# Reading a nanobody interface on a NifU family protein

The target, a NifU family protein from Fervidicoccus (possibly a single domain of it): MRTEEIFEKAREEYNKYRDPEARAEIVEVDEGKGEAVIKIEGSFCRTCGVDDWIDDFKYVLEDLGVKAKIVEYEIYHERDEAKARFRIEIPKK

The starting nanobody (VHH), our binder: QVQLVESGGGLVQAGGSLRLSCAASGRTDRIRAMGWFRQAPGKEREIVGAISWRRGRTYYADSVRGRVTISRDYAQNTVYLQMNSLKPEDTAVYYCAAARYGIYLIGRHPDGADYWGQGTQVTVSS

Computed backbone of the complex, before any changes:
Amino acid sequence: MRTEEIFEKAREEYNKYRDPEARAEIVEVDEGKGEAVIKIEGSFCRTCGVDDWIDDFKYVLEDLGVKAKIVEYEIYHERDEAKARFRIEIPKK
Amino acid sequence: QVQLVESGGGLVQAGGSLRLSCAASGRTDRIRAMGWFRQAPGKEREIVGAISWRRGRTYYADSVRGRVTISRDYAQNTVYLQMNSLKPEDTAVYYCAAARYGIYLIGRHPDGADYWGQGTQVTVSS
Repeated sequence: MRTEEIFEKAREEYNKYRDPEARAEIVEVDEGKGEAVIKIEGSFCRTCGVDDWIDDFKYVLEDLGVKAKIVEYEIYHERDEAKARFRIEIPKK
Repeated sequence: QVQLVESGGGLVQAGGSLRLSCAASGRTDRIRAMGWFRQAPGKEREIVGAISWRRGRTYYADSVRGRVTISRDYAQNTVYLQMNSLKPEDTAVYYCAAARYGIYLIGRHPDGADYWGQGTQVTVSS
């Protein structure tokens, strides 16, 4: 399964139960590194638990059967937006 | 499939303290938050507090803030609820809950909790 396909499935699952409080969009995909930049927008940015909402995307990726890591992220409170870079590793077996 | 088992409930006098425990067993590798809810007779179930499993961030409902502490034993998949300065209003069945995604417990969305315990009765006498 390609990196883009995994991130698209994660985006769909993330949004299923969190939109409109948090809505994820794929900004870019790097197949070579197994990475994607995800933009997450919504009212969650005005809460104390913003980190938990970003972590949830990692957990969705893990539930799809990949190893996942948050490489970096930035929160833009004034725009109700966060951007996060995730890296995945697809198990060989 | 996850099983949650509460213990530690009972009868206590007002002003007293009680510690509840909840042990998780089964497929616990996907649990990302655990928490406590309570339901008094004739009332809807309400959150008491929660803890994110990996980060250890705690959340407490305003009605119990300052009187309760949630902690975890990561190695034993167990969450604790320490309750102090108990009031008759705290009388309820207390339920342990766990979720695959932390936002459901920390965000106060109990419909998103994946697993529930059977409940343990806490009765606070005046």

The site is an acidic, largely helical surface of the target, including Asp51, Asp52, Trp53, Asp55, Asp56, Tyr59, Val60, Glu62 and Asp63, with loops alongside. All three of the binder's CDR loops reach it. Residues are numbered sequentially along each chain, without an antibody numbering scheme.

Every structure and binding outcome here is predicted, and none has been measured. Each mutant is made from the baseline, the best design so far, and compared with it.

## 1. p.Ile106Lys

Problem: The binder's Ile106, in CDR3, has no consistent contact with the target. What does a lysine here do near an acidic surface?

Solution: Computed binding goes down, and the starting design remains the baseline. The mutant has no reliable placement on the target, so contacts cannot explain the loss. Extra positive charge is evidently no guarantee of improvement.

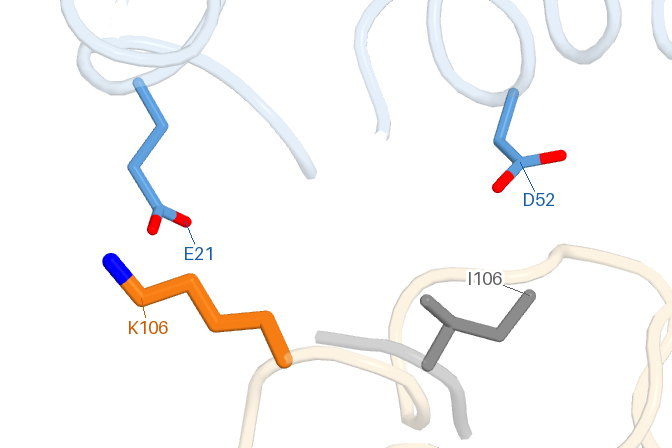
p.Ile106Lys laid onto the earlier design's pose near target Glu21 and Asp52, with the old side chain gray, the new one orange and target residues blue. Throughout, dashed lines are the polar contacts of just the one model drawn; only those that persist from model to model count as bonds in the text.

## 2. p.Tyr101Pro

Problem: The binder's Tyr101, in CDR3, rests against target Tyr59 and Val60 and hydrogen-bonds to Asp63. How does proline compare?

Solution: It underperforms in silico and is dropped. No trustworthy binding arrangement emerges. Proline lacks the aromatic ring and hydroxyl and also restricts the backbone, any of which could matter.

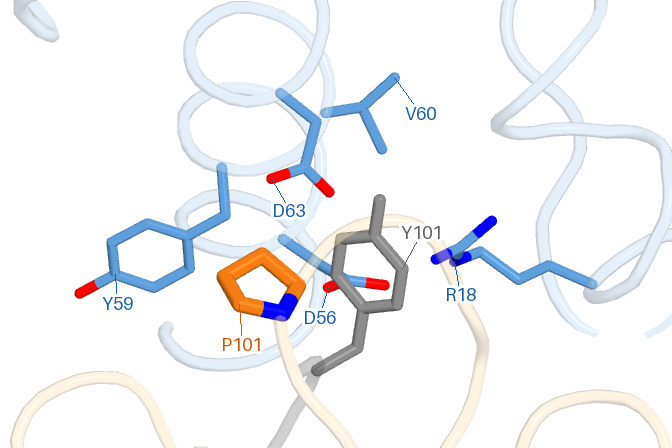
p.Tyr101Pro with target Arg18, Asp56, Tyr59, Val60 and Asp63.

## 3. p.Arg55Gln

Problem: In CDR2, the binder's Arg55 forms a salt bridge with target Asp55. What happens with glutamine, which is polar but neutral?

Solution: The modelled interaction gets weaker, so arginine stays. The mutant's position on the target is uncertain, but losing a charge partner for the aspartate is a plausible cause.

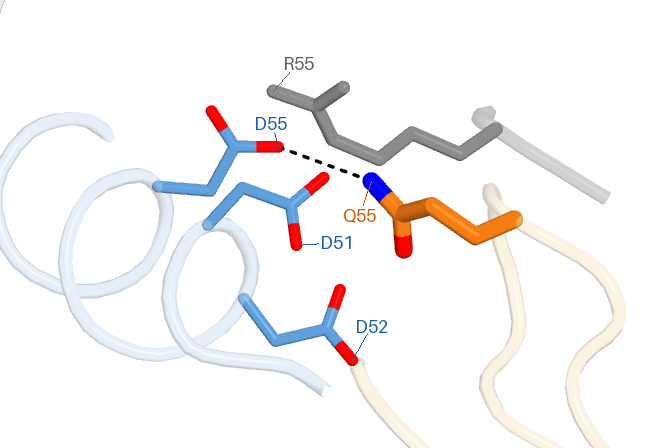
p.Arg55Gln with target Asp51, Asp52 and Asp55.

## 4. p.Gly102Tyr + p.Ile103Ala

Problem: In the binder's CDR3, Gly102 hydrogen-bonds through its backbone to target Asp56, while Ile103 lies against target Asp52. What if the first grows and the second shrinks?

Solution: The pair is computed to be highly favorable and becomes the baseline. Tyr102 keeps the backbone bond and covers target Asp52 and Trp53. Ala103 nestles against target Arg18 and Trp53, adding its own backbone bond to Asp56.

The binder's CDR2 also gains: Ser52 hydrogen-bonds to target Asp52, Arg55 pairs with target Asp51, and Arg57 touches target Gly49. Shifting the bulk probably seats the binder more closely, though neither replacement can be credited alone.

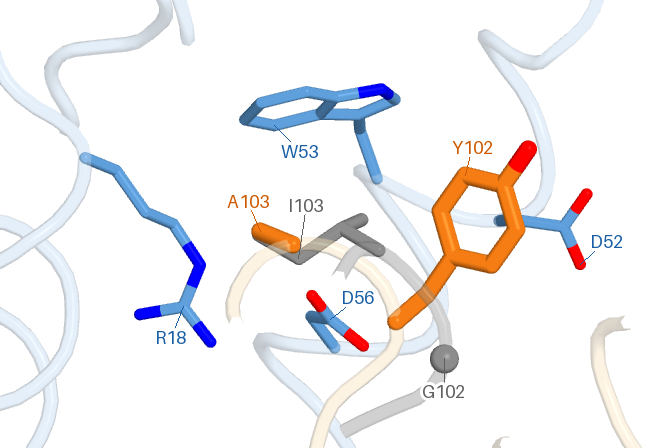
p.Gly102Tyr + p.Ile103Ala with target Arg18, Asp52, Trp53 and Asp56.

## 5. p.Ala103His

Problem: The binder's Ala103 sits against target Arg18 and Trp53, with its backbone bonded to Asp56. How does a polar ring fare here?

Solution: Computed binding goes down, and alanine is retained. His103 touches target Asp52 and Trp53 and hydrogen-bonds to Trp53 and Asp56, but the binder's Tyr102 and Ile106 both lose contact with that tryptophan. The larger, more polar residue seems to disturb its neighbors' fit.

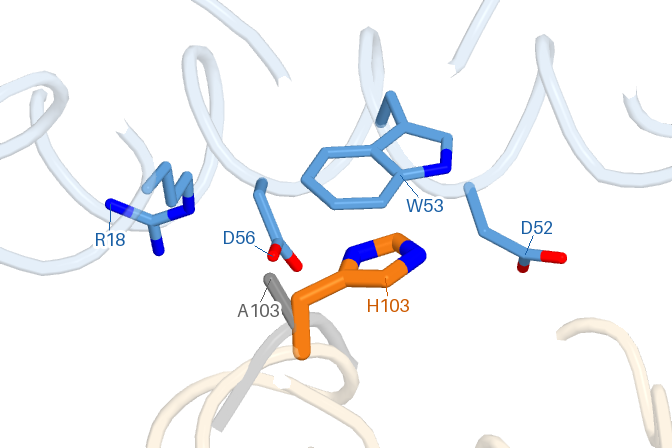
p.Ala103His with target Arg18, Asp52, Trp53 and Asp56.

## 6. p.Arg55Lys

Problem: The binder's Arg55 now leans on target Asp51 and forms salt bridges with Asp51, Asp52 and Asp55. What changes with lysine?

Solution: Computed binding is essentially unchanged, and the baseline keeps arginine. Lys55 retains only the bridge to target Asp55, suggesting that a positive charge there matters more than arginine's wider network.

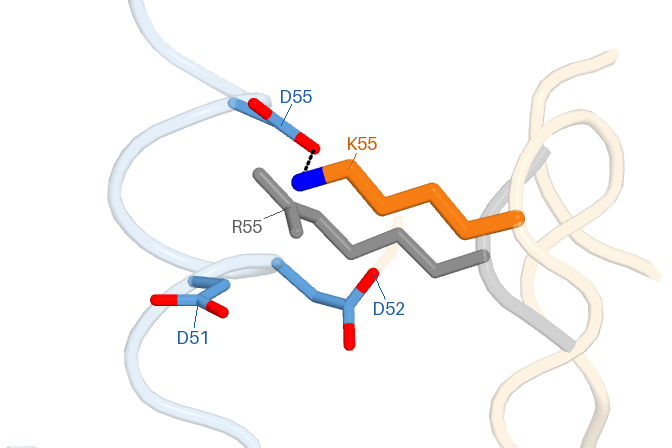
p.Arg55Lys with target Asp51, Asp52 and Asp55.

## 7. p.Arg30Tyr + p.Tyr104Leu

Problem: The binder's Arg30, in CDR1, lies against target Asp63 in a salt bridge. Its Tyr104, in CDR3, hydrogen-bonds to target Glu13 and rests on Tyr17. What follows from replacing both?

Solution: The modelled interaction gets much weaker, and neither replacement is kept. Tyr30 only grazes target Asp63. Leu104 contacts target Tyr17 and Arg18 but cannot hydrogen-bond through its side chain. Either lost polar interaction could be responsible.

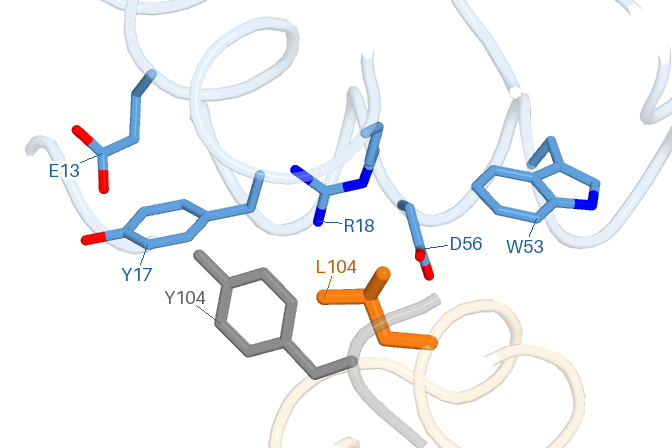
p.Tyr104Leu with target Glu13, Tyr17, Arg18, Trp53 and Asp56.

## 8. p.Arg55His

Problem: The binder's Arg55 pairs with target Asp51, Asp52 and Asp55. What is the effect of histidine?

Solution: This mutant underperforms in silico and is set aside. His55 hydrogen-bonds to target Asp55 without a salt bridge, and the binder's Tyr102 loses contact with target Trp53. Shorter and mostly uncharged at neutral pH, histidine probably cannot supply the charge that lysine preserves.

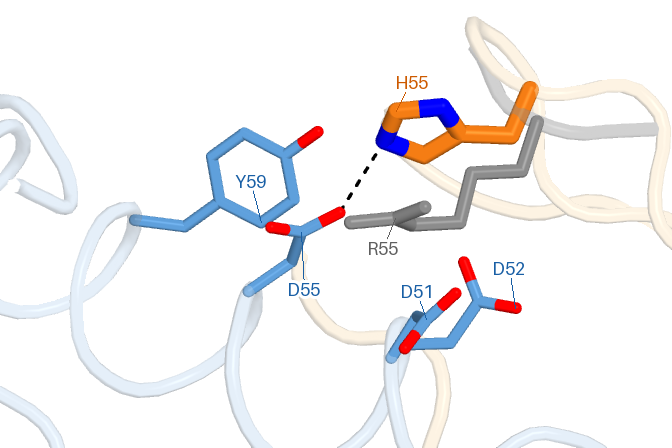
p.Arg55His with target Asp51, Asp52, Asp55 and Tyr59.

## 9. p.Ala113Leu

Problem: The binder's Ala113, late in CDR3, makes no lasting contact with the target. Does a larger hydrophobic side chain make a difference?

Solution: Computed binding goes up, and Leu113 joins the baseline. It merely brushes target Tyr17, which hardly explains the gain. It may support the shape of CDR3, but that is conjecture.

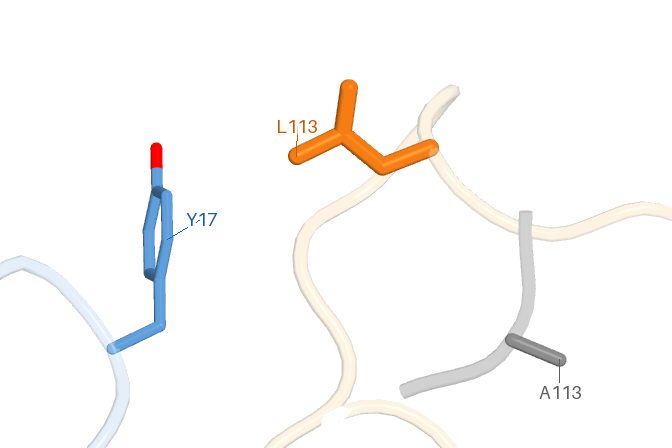
p.Ala113Leu near target Tyr17, with the old binder laid onto the new pose.

## 10. p.Arg54Lys + p.Tyr101Gln

Problem: The binder's Arg54, in CDR2, touches target Tyr59 and pairs with Glu62. Its Tyr101 spreads across target Asp56, Tyr59, Val60 and Asp63, hydrogen-bonding to the last. How do lysine and glutamine perform in their places?

Solution: The combination is computed to be strongly unfavorable and is discarded. Lys54 sits near the like charge of target Lys58, and Gln101 offers just a hydrogen bond to target Arg18. The binder's Arg30 and Pro110 also lose their packing against target Asp63 and Tyr17, respectively. Removing the ring is a likely contributor, but the two effects cannot be separated.

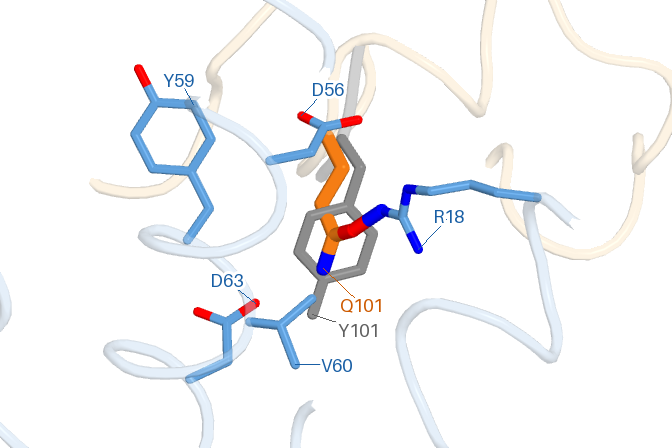
p.Tyr101Gln with target Arg18, Asp56, Tyr59, Val60 and Asp63.

## 11. p.Arg57Thr

Problem: The binder's Arg57, in CDR2, forms salt bridges with target Asp51 and Asp52 and presses against the latter. What does a short, neutral threonine do?

Solution: It outperforms the baseline in silico and is carried forward. Thr57 stays against target Asp52 and hydrogen-bonds to it. The gain comes despite the loss of those bridges and of the one between binder Arg54 and target Glu62. A compact hydroxyl side chain may fit this spot better than a long, flexible one.

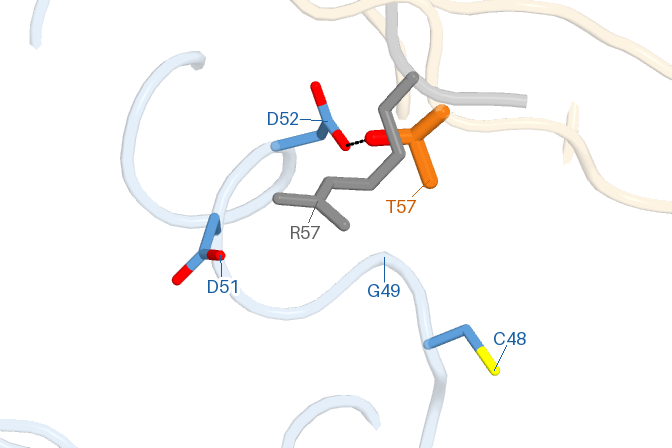
p.Arg57Thr with target Cys48, Gly49, Asp51 and Asp52.

## 12. p.Ser52Gly + p.Tyr101Asn

Problem: The binder's Ser52 touches and hydrogen-bonds to target Asp52. Its Tyr101 contacts target Arg18, Asp56, Tyr59 and Val60 and hydrogen-bonds to Asp63. What happens when both get smaller?

Solution: Computed binding goes down sharply, leaving the baseline as it is. The mutant cannot be placed with confidence. Stripping contacts from both CDR2 and CDR3 probably accounts for this, in unknown proportions.

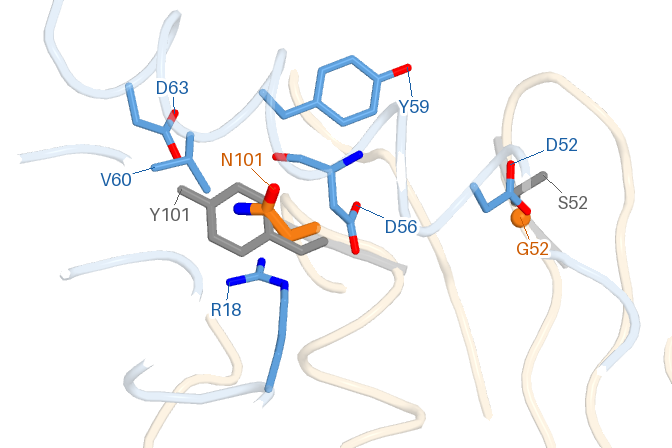
p.Ser52Gly + p.Tyr101Asn with target Arg18, Asp52, Asp56, Tyr59, Val60 and Asp63.

## 13. p.Ala103Asn

Problem: The binder's Ala103 adjoins target Arg18 and Trp53 and bonds to Asp56 through its backbone. How does asparagine compare?

Solution: The modelled interaction gets far weaker, so alanine stays. Asn103 keeps those contacts and even adds a hydrogen bond to target Arg18, so the contacts do not explain the drop. As with histidine, fitting a larger polar group beside the tryptophan may be costly.

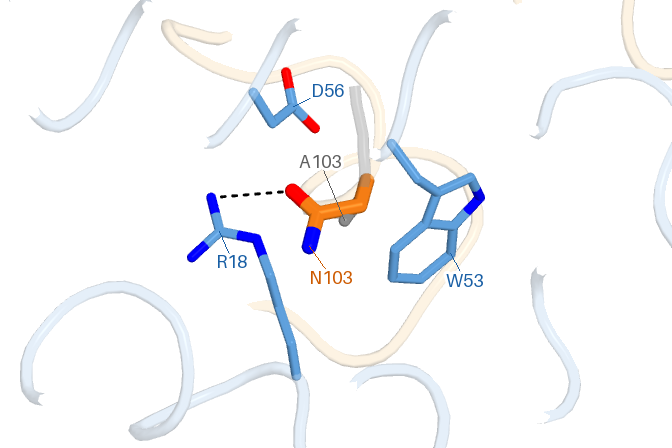
p.Ala103Asn with target Arg18, Trp53 and Asp56.

## 14. p.Arg55Met

Problem: In this baseline, the binder's Arg55 lies along target Asp51, Asp52 and Asp55, with salt bridges to the last two. What does a long, uncharged methionine do?

Solution: It is computed to be unfavorable and is not adopted. Met55 still touches target Asp51 and Asp55, and the binder's Arg54 picks up a bridge to that Asp55. Apparently neither length nor a neighbor's charge substitutes for a charge at position 55.

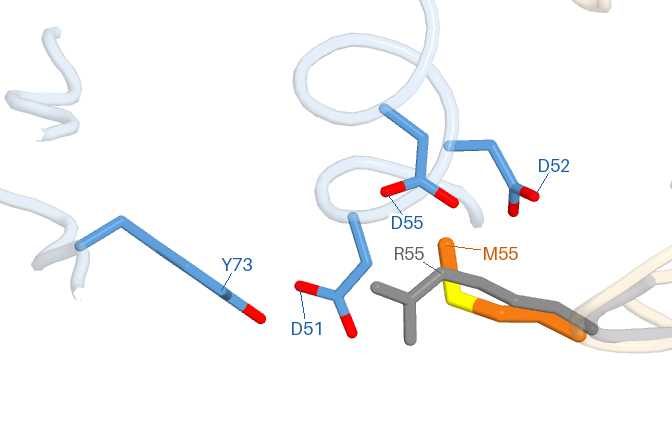
p.Arg55Met with target Asp51, Asp52, Asp55 and Tyr73.

## 15. p.Tyr102His

Problem: The binder's Tyr102 covers target Asp52 and Trp53, with a backbone bond to Asp56. What comes of swapping one ring for another?

Solution: Histidine underperforms by a wide margin in silico, and tyrosine remains. His102 keeps the backbone bond and both touches and hydrogen-bonds to target Asp52, but no longer reaches Trp53. Binder Arg55 gains a bridge to target Asp51, while binder Thr57 loses its bond to target Asp52. Tyrosine's larger ring against the tryptophan seems worth more than these new polar contacts.

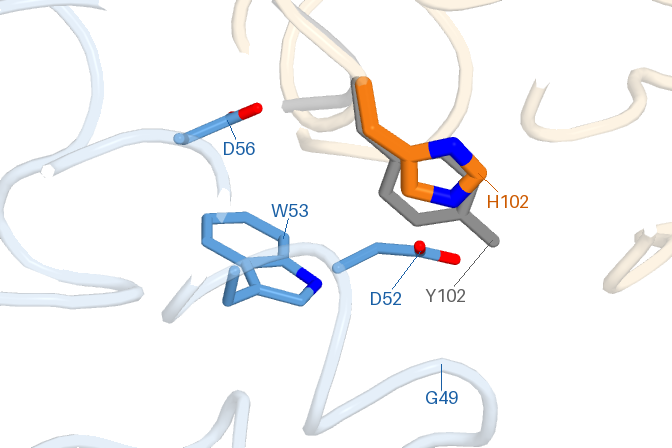
p.Tyr102His with target Gly49, Asp52, Trp53 and Asp56.

## 16. p.Arg55Ser

Problem: The binder's Arg55 touches target Asp51 and bridges to Asp52 and Asp55. How does a small hydroxyl side chain fare here?

Solution: Computed binding goes down, and arginine is kept. Ser55 makes only a hydrogen bond to target Asp52. Like glutamine, histidine and methionine, it lacks a dependable positive charge, the likely common cause.

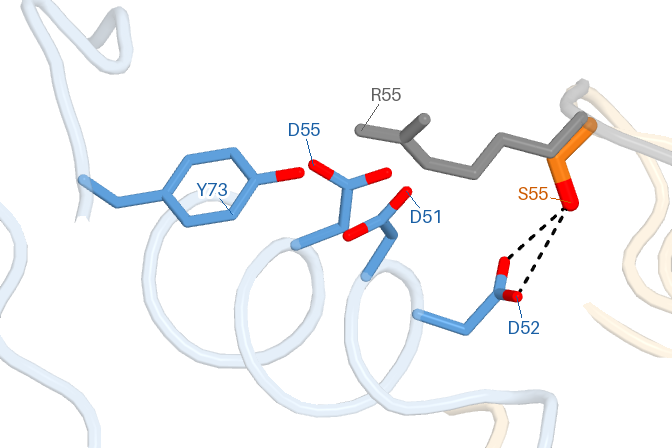
p.Arg55Ser with target Asp51, Asp52, Asp55 and Tyr73.

## 17. p.Arg32Phe + p.Ile106Leu

Problem: The binder's Arg32, in CDR1, rests on target Tyr59 and forms salt bridges with Glu62 and Asp63. Its Ile106 now sits against target Trp53. What do phenylalanine and leucine bring?

Solution: The modelled interaction gets much weaker, and the baseline stands. Phe32 keeps the contact with target Tyr59 but has no charge, and Leu106 scarcely reaches target Trp53. Binder Arg30 also loses its packing against target Asp63, and binder Arg55 its bridge to target Asp52. Lost charge pairing and looser packing could both contribute.

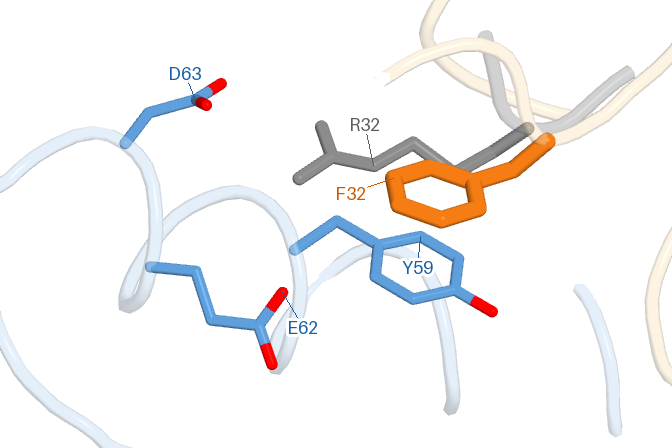
p.Arg32Phe with target Tyr59, Glu62 and Asp63.

## The resulting design and its lessons

The best design carries p.Arg57Thr + p.Gly102Tyr + p.Ile103Ala + p.Ala113Leu. It far outperforms the start in silico, although confidence in its predicted interface is only moderate.

Its sequence: QVQLVESGGGLVQAGGSLRLSCAASGRTDRIRAMGWFRQAPGKEREIVGAISWRRGTTYYADSVRGRVTISRDYAQNTVYLQMNSLKPEDTAVYYCAAARYYAYLIGRHPDGLDYWGQGTQVTVSS

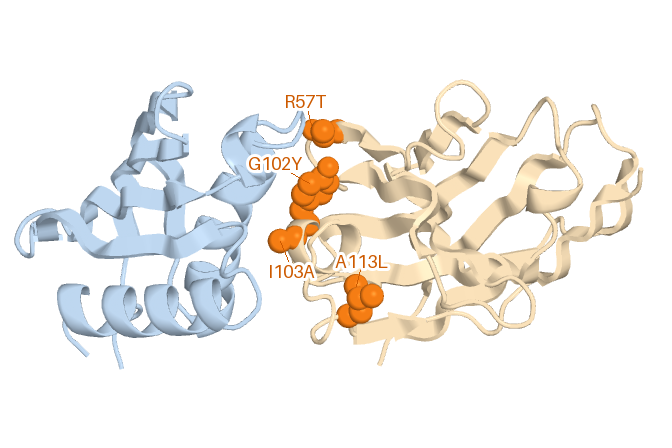
The final complex, with the target pale blue, the binder pale orange and the side chains that differ from the start as orange spheres.

The predictions favor a closely fitted CDR3. On the binder, that means tyrosine at 101 across target Tyr59 and Val60, tyrosine at 102 against target Trp53, and a small alanine at 103, with the backbones of the last two bonded to target Asp56. Binder Ile106 adds to the packing around target Trp53. Binder Tyr104 and His109 meet target Tyr17, and binder Arg108 pairs with target Glu21, though their individual worth is untested. Leucine is preferred to alanine at binder position 113, for unclear reasons.

Around this core, the predictions favor selective use of charge. Binder position 55 calls for arginine or lysine facing target Asp55, whereas 57 does better with threonine, which joins binder Ser52 in hydrogen bonding to target Asp52. Binder Arg30 and Arg32 look worth keeping opposite the target's Glu62 and Asp63, although each is replaced only as part of a pair.

The predictions argue against neutral residues at binder position 55, larger polar ones at 103, histidine at 102, lysine at 106 and giving up the ring at 101. On this acidic target, an added charge or hydrogen bond is no substitute for a good modelled fit.